# Mutating a minibinder against a DUF2487 protein

The target is a DUF2487 domain-containing protein from Bacillaceae, possibly just one domain of it.

Target sequence: MKWTSGDVATYEKERDYIDTALIPLLPVSIRQGARRLASGGELVGLVAAEAERQLRGRVFLLPAFVYFADEPRASLAERLADWTSRLEQEGMKHVFYVTCDRAWQEEAAKADRVWLVPAVPLESMDESYKHELVHGQAAELIRFFVNRWTKD

Starting binder sequence: MPERSSKKERVYRRLERIFREAAKARAEERGKPFDEETATLFARGEARVMVRAAGGPNFPEVFRSELKRIGSAKEVSERDIIELKKELKSILR

In silico complex, binder last:
């Protein structure tokens, strides 16, 4: 399921099928490192979309959590915890985040909710190699979900 | 999904049918109309979850958990689960 009016209408028919929220974490800066952040954000978008396409029956791909790369990390962590709590209150059994932003590395280990995608420069890749990379990364993300789903 | 072997495709269709029938049973228990198109969409997603779980040691527990989540109270026999795991393992090698 994606965040579209058509998919939301389908979700509303049988909410129990869709128990997993997936949210991309997208850092922004236009001053320094903008190309690297944009490339990472694009990769995360492609990986998340492919994982949703394979898991349409269970995963709800929500709009990205967008932030400035220089925002205080404690403030970001608090906002993310608030998103997790609200989504759980609204009926999501699982809430996961996906990002190239390595600053979440400690949060990934602590919360068991954040998947880190290795950042690579997409602009230098041909479409065939990019397609293989995205599918490989989506497979790793899906394995991450299955591991958490089976911990019940 | 992209093109697959006929054996792999048969296993996906079998899993999809199992989860679609579980969803139908749940709709009947709740007194709701059965929406086959929506249930088929979700059953395809569950079939992919089960294929991903087939390599793990806990396939029977995962399979029972997913059936319970989707809706049928009726248990699938342990023999059927073991048989399904063997079939999946043979096509994932």
């Amino acid at each position: 399921m994606k965040w579209t009016s058509g998919d939301v209408a389908t979700y509303e028919k049988e909410r129990d099928y869709i128990d997993t929220a997936l949210i991309p974490l997208l850092p922004v800066s236009i001053r320094q490192g903008a190309r690297r952040l944009a490339s990472g954000g694009e990769l995360v978008g492609l990986v998340a979309a492919e994982a949703e396409r394979q898991l349409r029956g269970r995963v709800f791909l929500l709009p990205a959590f967008v932030y400035f790369a220089d925002e205080p990390r404690a403030s970001l962590a608090e906002r993310l915890a608030d998103w997790t709590s609200r989504l759980e209150q609204e009926g999501m059994k699982h809430v996961f985040y996906v990002t190239c932003d390595r600053a979440w590395q400690e949060e990934a280990a602590k919360a068991d909710r954040v998947w880190l995608v290795p950042a690579v420069p997409l602009e230098s890749m041909d479409e065939s190699y990019k397609h293989e990379l995205v599918h490989g990364q989506a497979a790793e993300l899906i394995r991450f979900f299955v591991n958490r789903w089976t911990k019940d | 999904m992209p093109e697959r072997s006929s054996k792999k495709e048969r296993v996906y269709r079998r899993l999809e049918r199992i989860f679609r029938e579980a969803a139908k049973a749940r709709a009947e228990e709740r007194g709701k109309p059965f929406d086959e198109e929506t249930a088929t969409l979700f059953a395809r997603g569950e079939a992919r979850v089960m294929v991903r779980a087939a390599g793990g040691p806990n396939f029977p527990e995962v399979f029972r958990s997913e059936l319970k989540r989707i809706g049928s109270a009726k248990e699938v026999s342990e023999r059927d689960i073991i048989e399904l795991k063997k079939e999946l393992k043979s096509i994932l090698r």

All structures and effects on binding here are computed, not measured, with each outcome reflecting how a predicted interface scores.

## Design 1

What happens when R69D reverses a charge in the binder's third helix?

Prediction: It scores below the starting binder, which remains the working design. Binder Arg69 forms a salt bridge with target Asp19, hydrogen-bonds to the backbone of Asp16 and Tyr17, and lies against Tyr17, Asp19 and the like-charged Arg58. With aspartate, no reliable complex emerges, plausibly because this short acid cannot donate those bonds and repels Asp19.

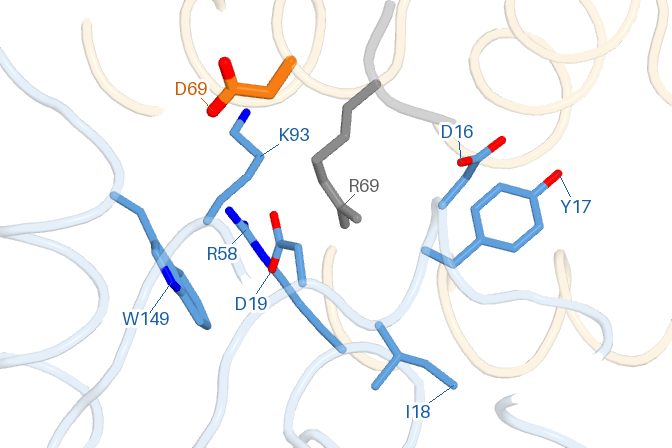
R69D near target Asp16, Tyr17, Asp19 and Arg58, with the old side chain gray, the new one orange and target residues blue. In every panel, a dashed line is a polar contact in that particular model; the text goes by what most predictions agree on, which may be fewer bonds.

## Design 2

How does the third-helix pair R69Y and I70L fare?

Prediction: The pair scores below the working design. Tyrosine removes the charge that binder Arg69 offers target Asp19, while leucine reshapes binder Ile70's contact with target Tyr17. The binder's placement becomes uncertain, and the two effects cannot be separated.

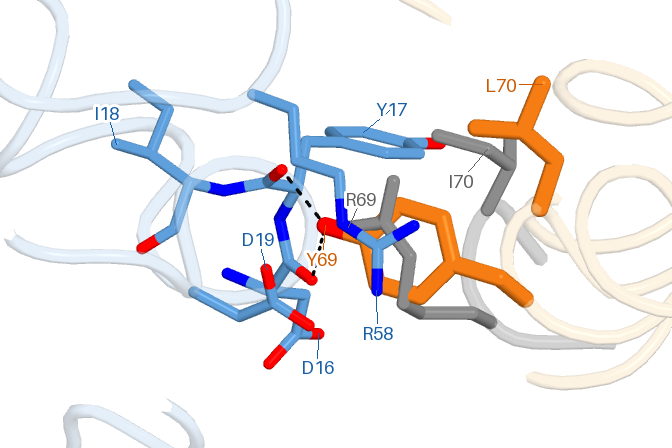
R69Y and I70L beside target Tyr17, Asp19 and Arg58.

## Design 3

What does R69K, which keeps the positive charge, do?

Prediction: Lysine also scores below the working design. It yields no dependable pose, so charge alone seems insufficient. All three replacements suggest that arginine's branched guanidinium group matters because it can engage the target's backbone and Asp19 together.

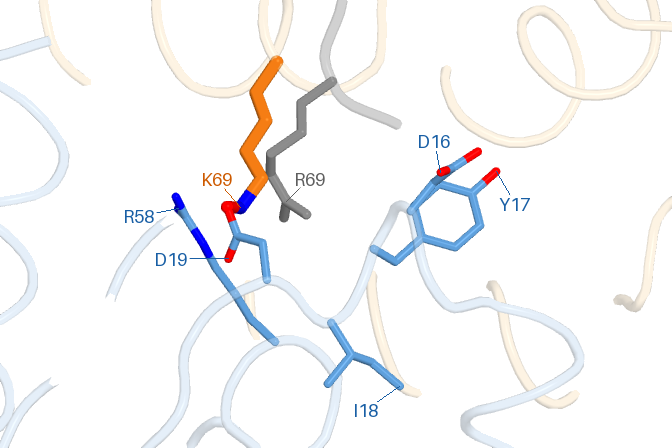
R69K with target Asp16, Tyr17 and Asp19.

## Design 4

What follows from L41G and A53W in the second helix?

Prediction: This design scores below the working design. Binder Leu41 rests on target Met1 and Arg56, and binder Ala53 grazes target Val146. Glycine removes packing and may loosen the helix, while tryptophan may crowd its site. Either could explain why the variant cannot be placed confidently.

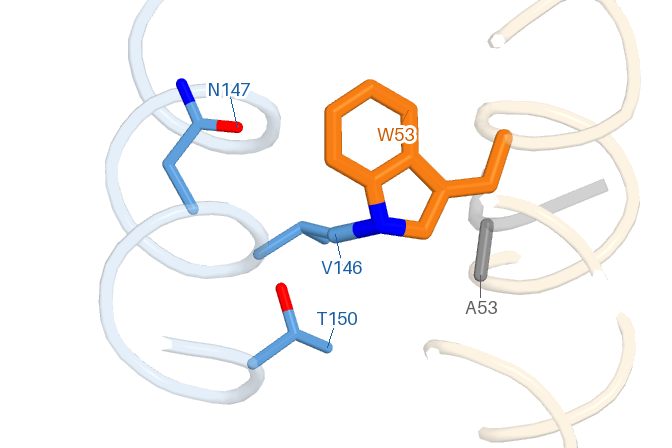
A53W near target Val146, Asn147 and Thr150.

## Design 5

How does R26E in the first helix combine with F42Y in the second?

Prediction: Together they score below the working design. Glutamate puts a negative charge where binder Arg26 pairs with target Asp16. Tyrosine adds a hydroxyl to binder Phe42, which nestles among target Glu14, Tyr17, Ile18 and Gly57. The new complex is too uncertain to show their contacts.

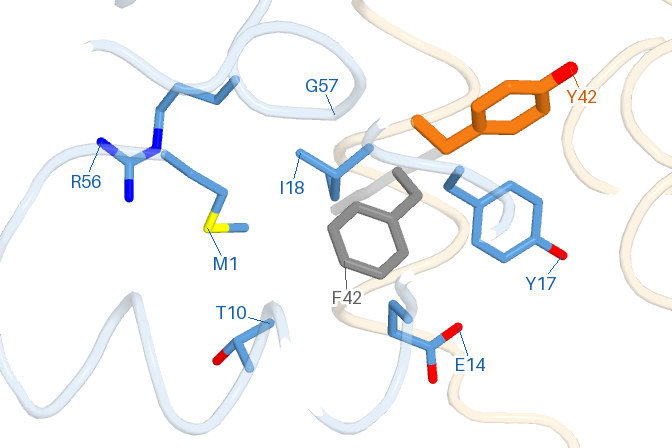
F42Y among target Glu14, Tyr17, Ile18 and Gly57.

## Design 6

What is the effect of L41V alone?

Prediction: Valine scores below the working design's leucine. No trustworthy pose results. Shorter and branched near the backbone, valine may fail to reach target Met1 and Arg56, or, like glycine, may suit the second helix poorly.

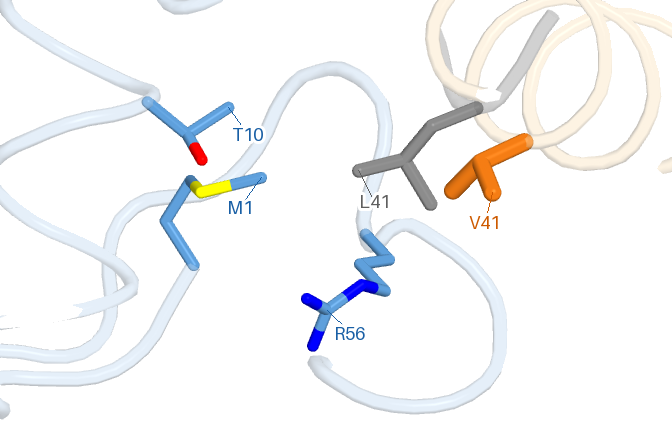
L41V beside target Met1, Thr10 and Arg56.

## Design 7

How does F42Y fare without R26E?

Prediction: On its own, it still scores below the working design. One added hydroxyl is enough to leave the docking uncertain. The site around target Tyr17, Ile18 and Gly57 may lack room or a hydrogen-bond partner for it. The separate effect of R26E remains unknown.

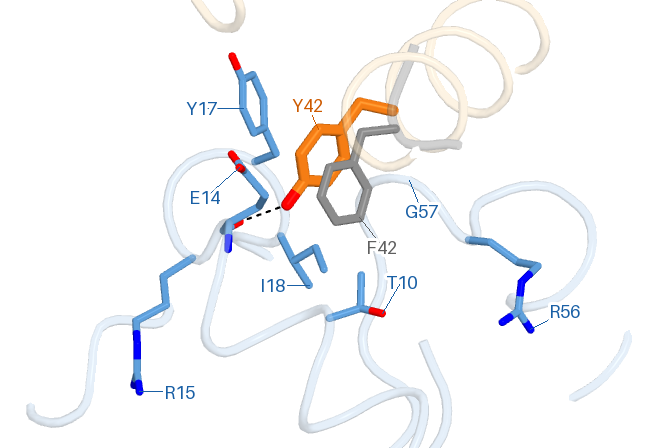
F42Y with target Thr10, Glu14, Tyr17, Ile18 and Gly57.

## Design 8

What does R52F do in the second helix?

Prediction: It scores above the working design and replaces it. Binder Arg52 hydrogen-bonds to target Gln54 and touches Ile142, whereas phenylalanine lies across target Ala139, Ile142 and Arg143. A nonpolar ring probably suits the hydrocarbon surface of this target helix. The gain comes despite binder Arg26 losing its packing against target Asp16, and binder Asp35 its salt bridge with target Lys13.

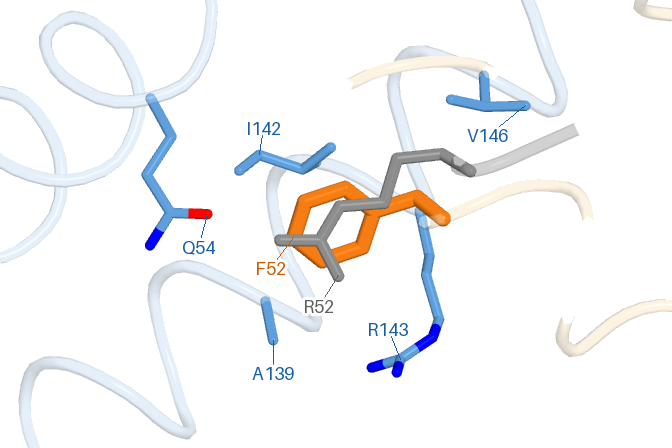
R52F near target Gln54, Ala139, Ile142 and Arg143.

## Design 9

What comes of adding A53L in the second helix and E66M in the third?

Prediction: The result scores about level with the working design, and neither mutation is kept. Binder Leu53 meets target Val146 more fully than alanine does. Binder Met66 gives up glutamate's salt bridge with target Arg58 and only brushes Arg58 and Trp149. Among other shifts, binder Phe42 trades target Glu14 for Met1. Gains and losses may cancel, or each may matter little.

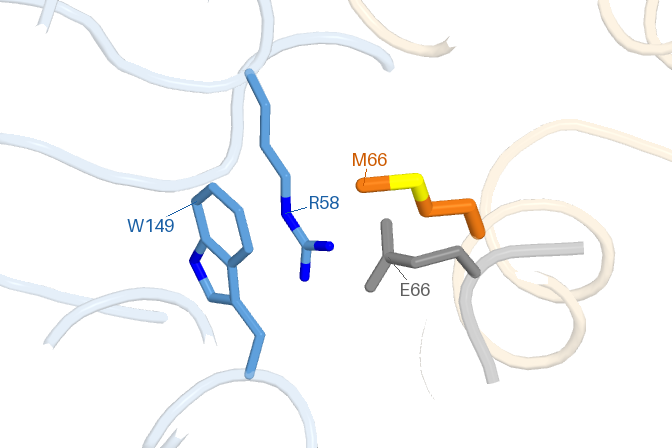
E66M beside target Arg58 and Trp149.

## Design 10

How do the second-helix mutations L41M and E46Y fare together?

Prediction: They score above the working design, and both are carried forward. Binder Glu46 scarcely reaches target Arg58, but tyrosine lies against it and hydrogen-bonds to the backbone of target Tyr17. Binder Met41 exchanges leucine's packing on target Arg56 for light contacts with Met1, Thr10, Arg56 and Gly57. Binder Ala23, Phe42 and Arg69 also gain packing on target Tyr17, Met1 and Asp19, respectively. The tyrosine's contacts offer a possible explanation, but neither mutation is tested alone.

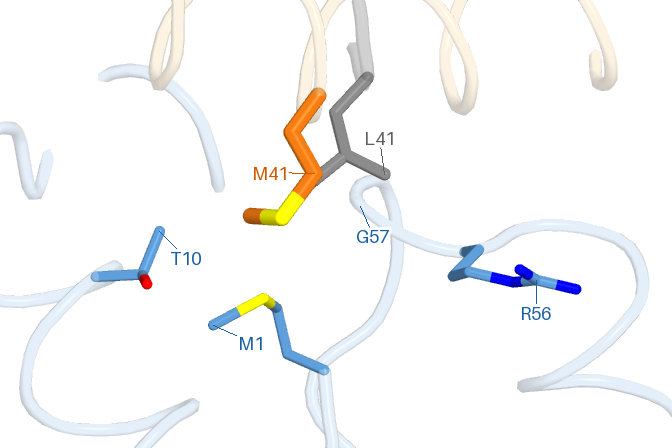
L41M near target Met1, Thr10, Arg56 and Gly57.

## Design 11

What happens with T38E and M41N, also in the second helix?

Prediction: This pair scores far below the working design. Binder Thr38 only skims target Thr10 and Tyr17, and binder Met41 is lightly engaged too, yet the variant has no reliable pose. Glutamate might repel nearby target Glu14, and polar asparagine might weaken the helix.

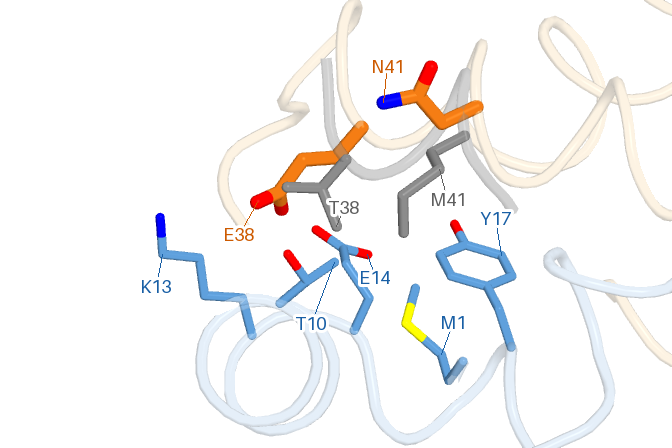
T38E and M41N with target Met1, Thr10, Lys13, Glu14 and Tyr17.

## Design 12

What about F34I in a loop, with R44E in the second helix?

Prediction: The design scores far below the working design. Binder Phe34 and Arg44 make only glancing contact with target Tyr17 and Arg56, respectively, and their replacements cannot be placed with confidence. Such light contacts do not explain the drop.

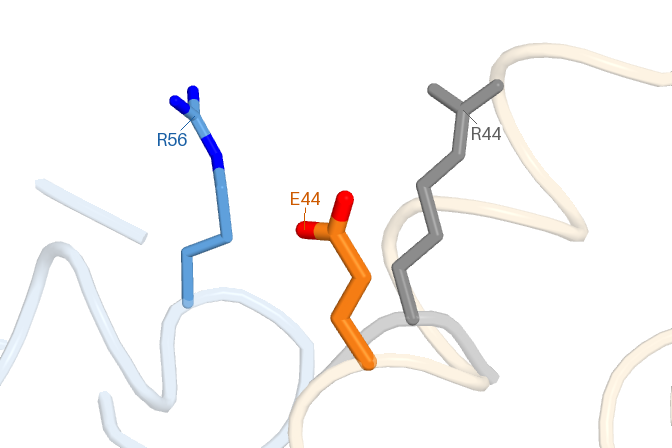
R44E beside target Arg56.

## Design 13

How does a positive charge from T38R affect the design?

Prediction: Scoring above the working design, it takes its place. Where threonine just grazes target Thr10 and Tyr17, binder Arg38 reaches target Glu14, packing against it and forming a salt bridge. That apparently outweighs the like charge of nearby target Lys13. It also fits, without proving, the repulsion proposed for T38E.

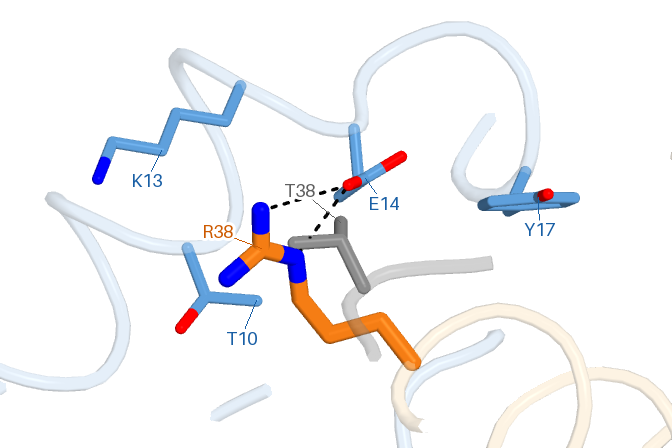
T38R near target Thr10, Lys13, Glu14 and Tyr17.

## Design 14

What results from F59P in the third helix and A73K in the following loop?

Prediction: The combination scores far below the working design. Neither original residue steadily touches the target, so contacts do not explain the outcome or the uncertain docking. Proline may disrupt the helix, though its effect is not isolated.

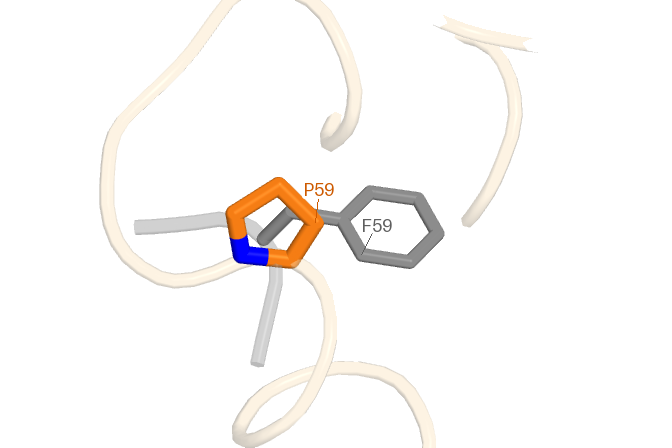
F59P, with no target residue close enough to draw.

## Design 15

What does the loop mutation K74M do?

Prediction: It scores far below the working design. Binder Lys74 has no lasting contact with the target, yet methionine leaves no convincing complex. The interface offers no explanation.

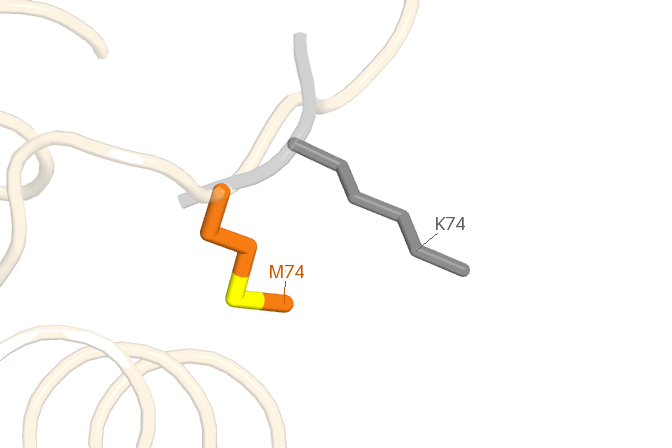
K74M laid onto the earlier design's pose, with no target residue close enough to draw.

## Design 16

How do V49I in the second helix and E66T in the third perform?

Prediction: The pair scores above the working design and is kept. Binder Ile49, like valine, rests on target Trp149, and its extra carbon may improve the fit. Binder Thr66 loses the salt bridge to target Arg58 and makes no steady contact. Meanwhile, binder Arg69 gains packing on target Arg58 and a hydrogen bond to the backbone of target Asp16. Binder Asp35 no longer sits near the like-charged target Glu14, though binder Phe52 loses contact with target Arg143. Neither mutation can take the credit alone.

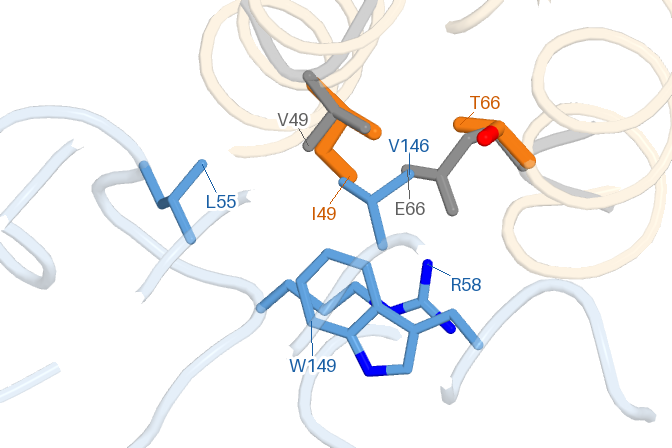
V49I and E66T with target Leu55, Arg58, Val146 and Trp149.

## Design 17

What happens when F42I swaps the aromatic ring for an aliphatic side chain?

Prediction: Isoleucine scores far below the working design and is not kept. It retains binder Phe42's contacts with target Glu14, Tyr17, Ile18 and Gly57 but misses Met1 and Thr10, which binder Met41 takes up. Packing on target Tyr17 is gained by binder Tyr46 and lost by binder Ala23, while binder Arg30 and Lys32 lose their salt bridges with target Asp16. The ring may therefore both fill its site and position the surrounding interface.

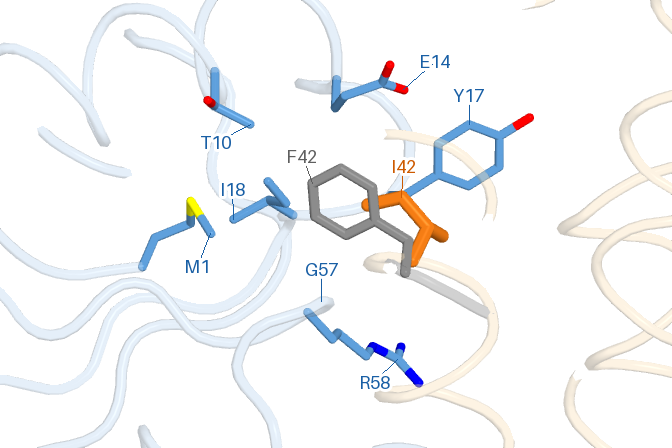
F42I among target Met1, Thr10, Glu14, Tyr17, Ile18 and Gly57.

## What the target wants

The best overall is Design 16, which carries T38R, L41M, E46Y, V49I, R52F and E66T. It scores far above the start, and its interface is predicted with confidence.

Final binder sequence: MPERSSKKERVYRRLERIFREAAKARAEERGKPFDEERATMFARGYARIMVFAAGGPNFPEVFRSTLKRIGSAKEVSERDIIELKKELKSILR

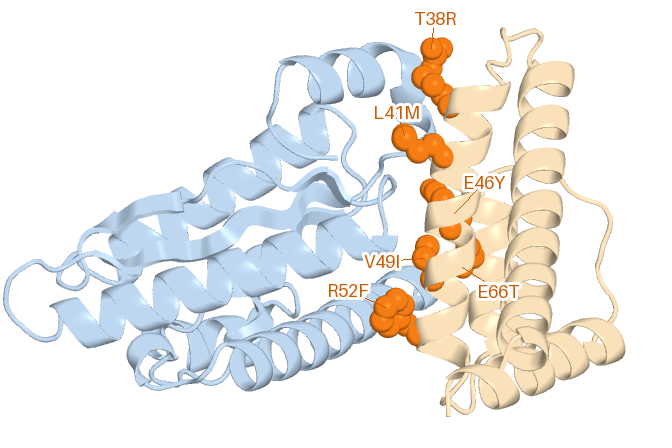
The whole final complex, with the target pale blue, the binder pale orange and side chains that differ from the start as orange spheres.

The predictions favor two binder anchors: phenylalanine at 42, filling the site around target Tyr17, Ile18 and Gly57, and arginine at 69, joining target Asp19 to the nearby backbone. They also favor a nonpolar ring at 52 against target Ala139 and Ile142, and arginine at 38 opposite target Glu14.

The best model adds positive side chains at binder 30 and 32 for target Asp16, with binder Ala23 and Ile70 against target Tyr17 and binder Glu61, Val62 and Ser65 against target Thr150. Binder Tyr46, bonded to the target backbone, and binder Ile49, on target Trp149, are favored as tested, alongside binder Met41 and Thr66 respectively.

The predictions argue against lysine or aspartate at binder 69, tyrosine or isoleucine at 42, valine at 41 and methionine at 74. Paired mutations also cast doubt on acids at 38 and 44 and on glycine or proline within helices. A binder residue with little or no target contact is not necessarily safe to change.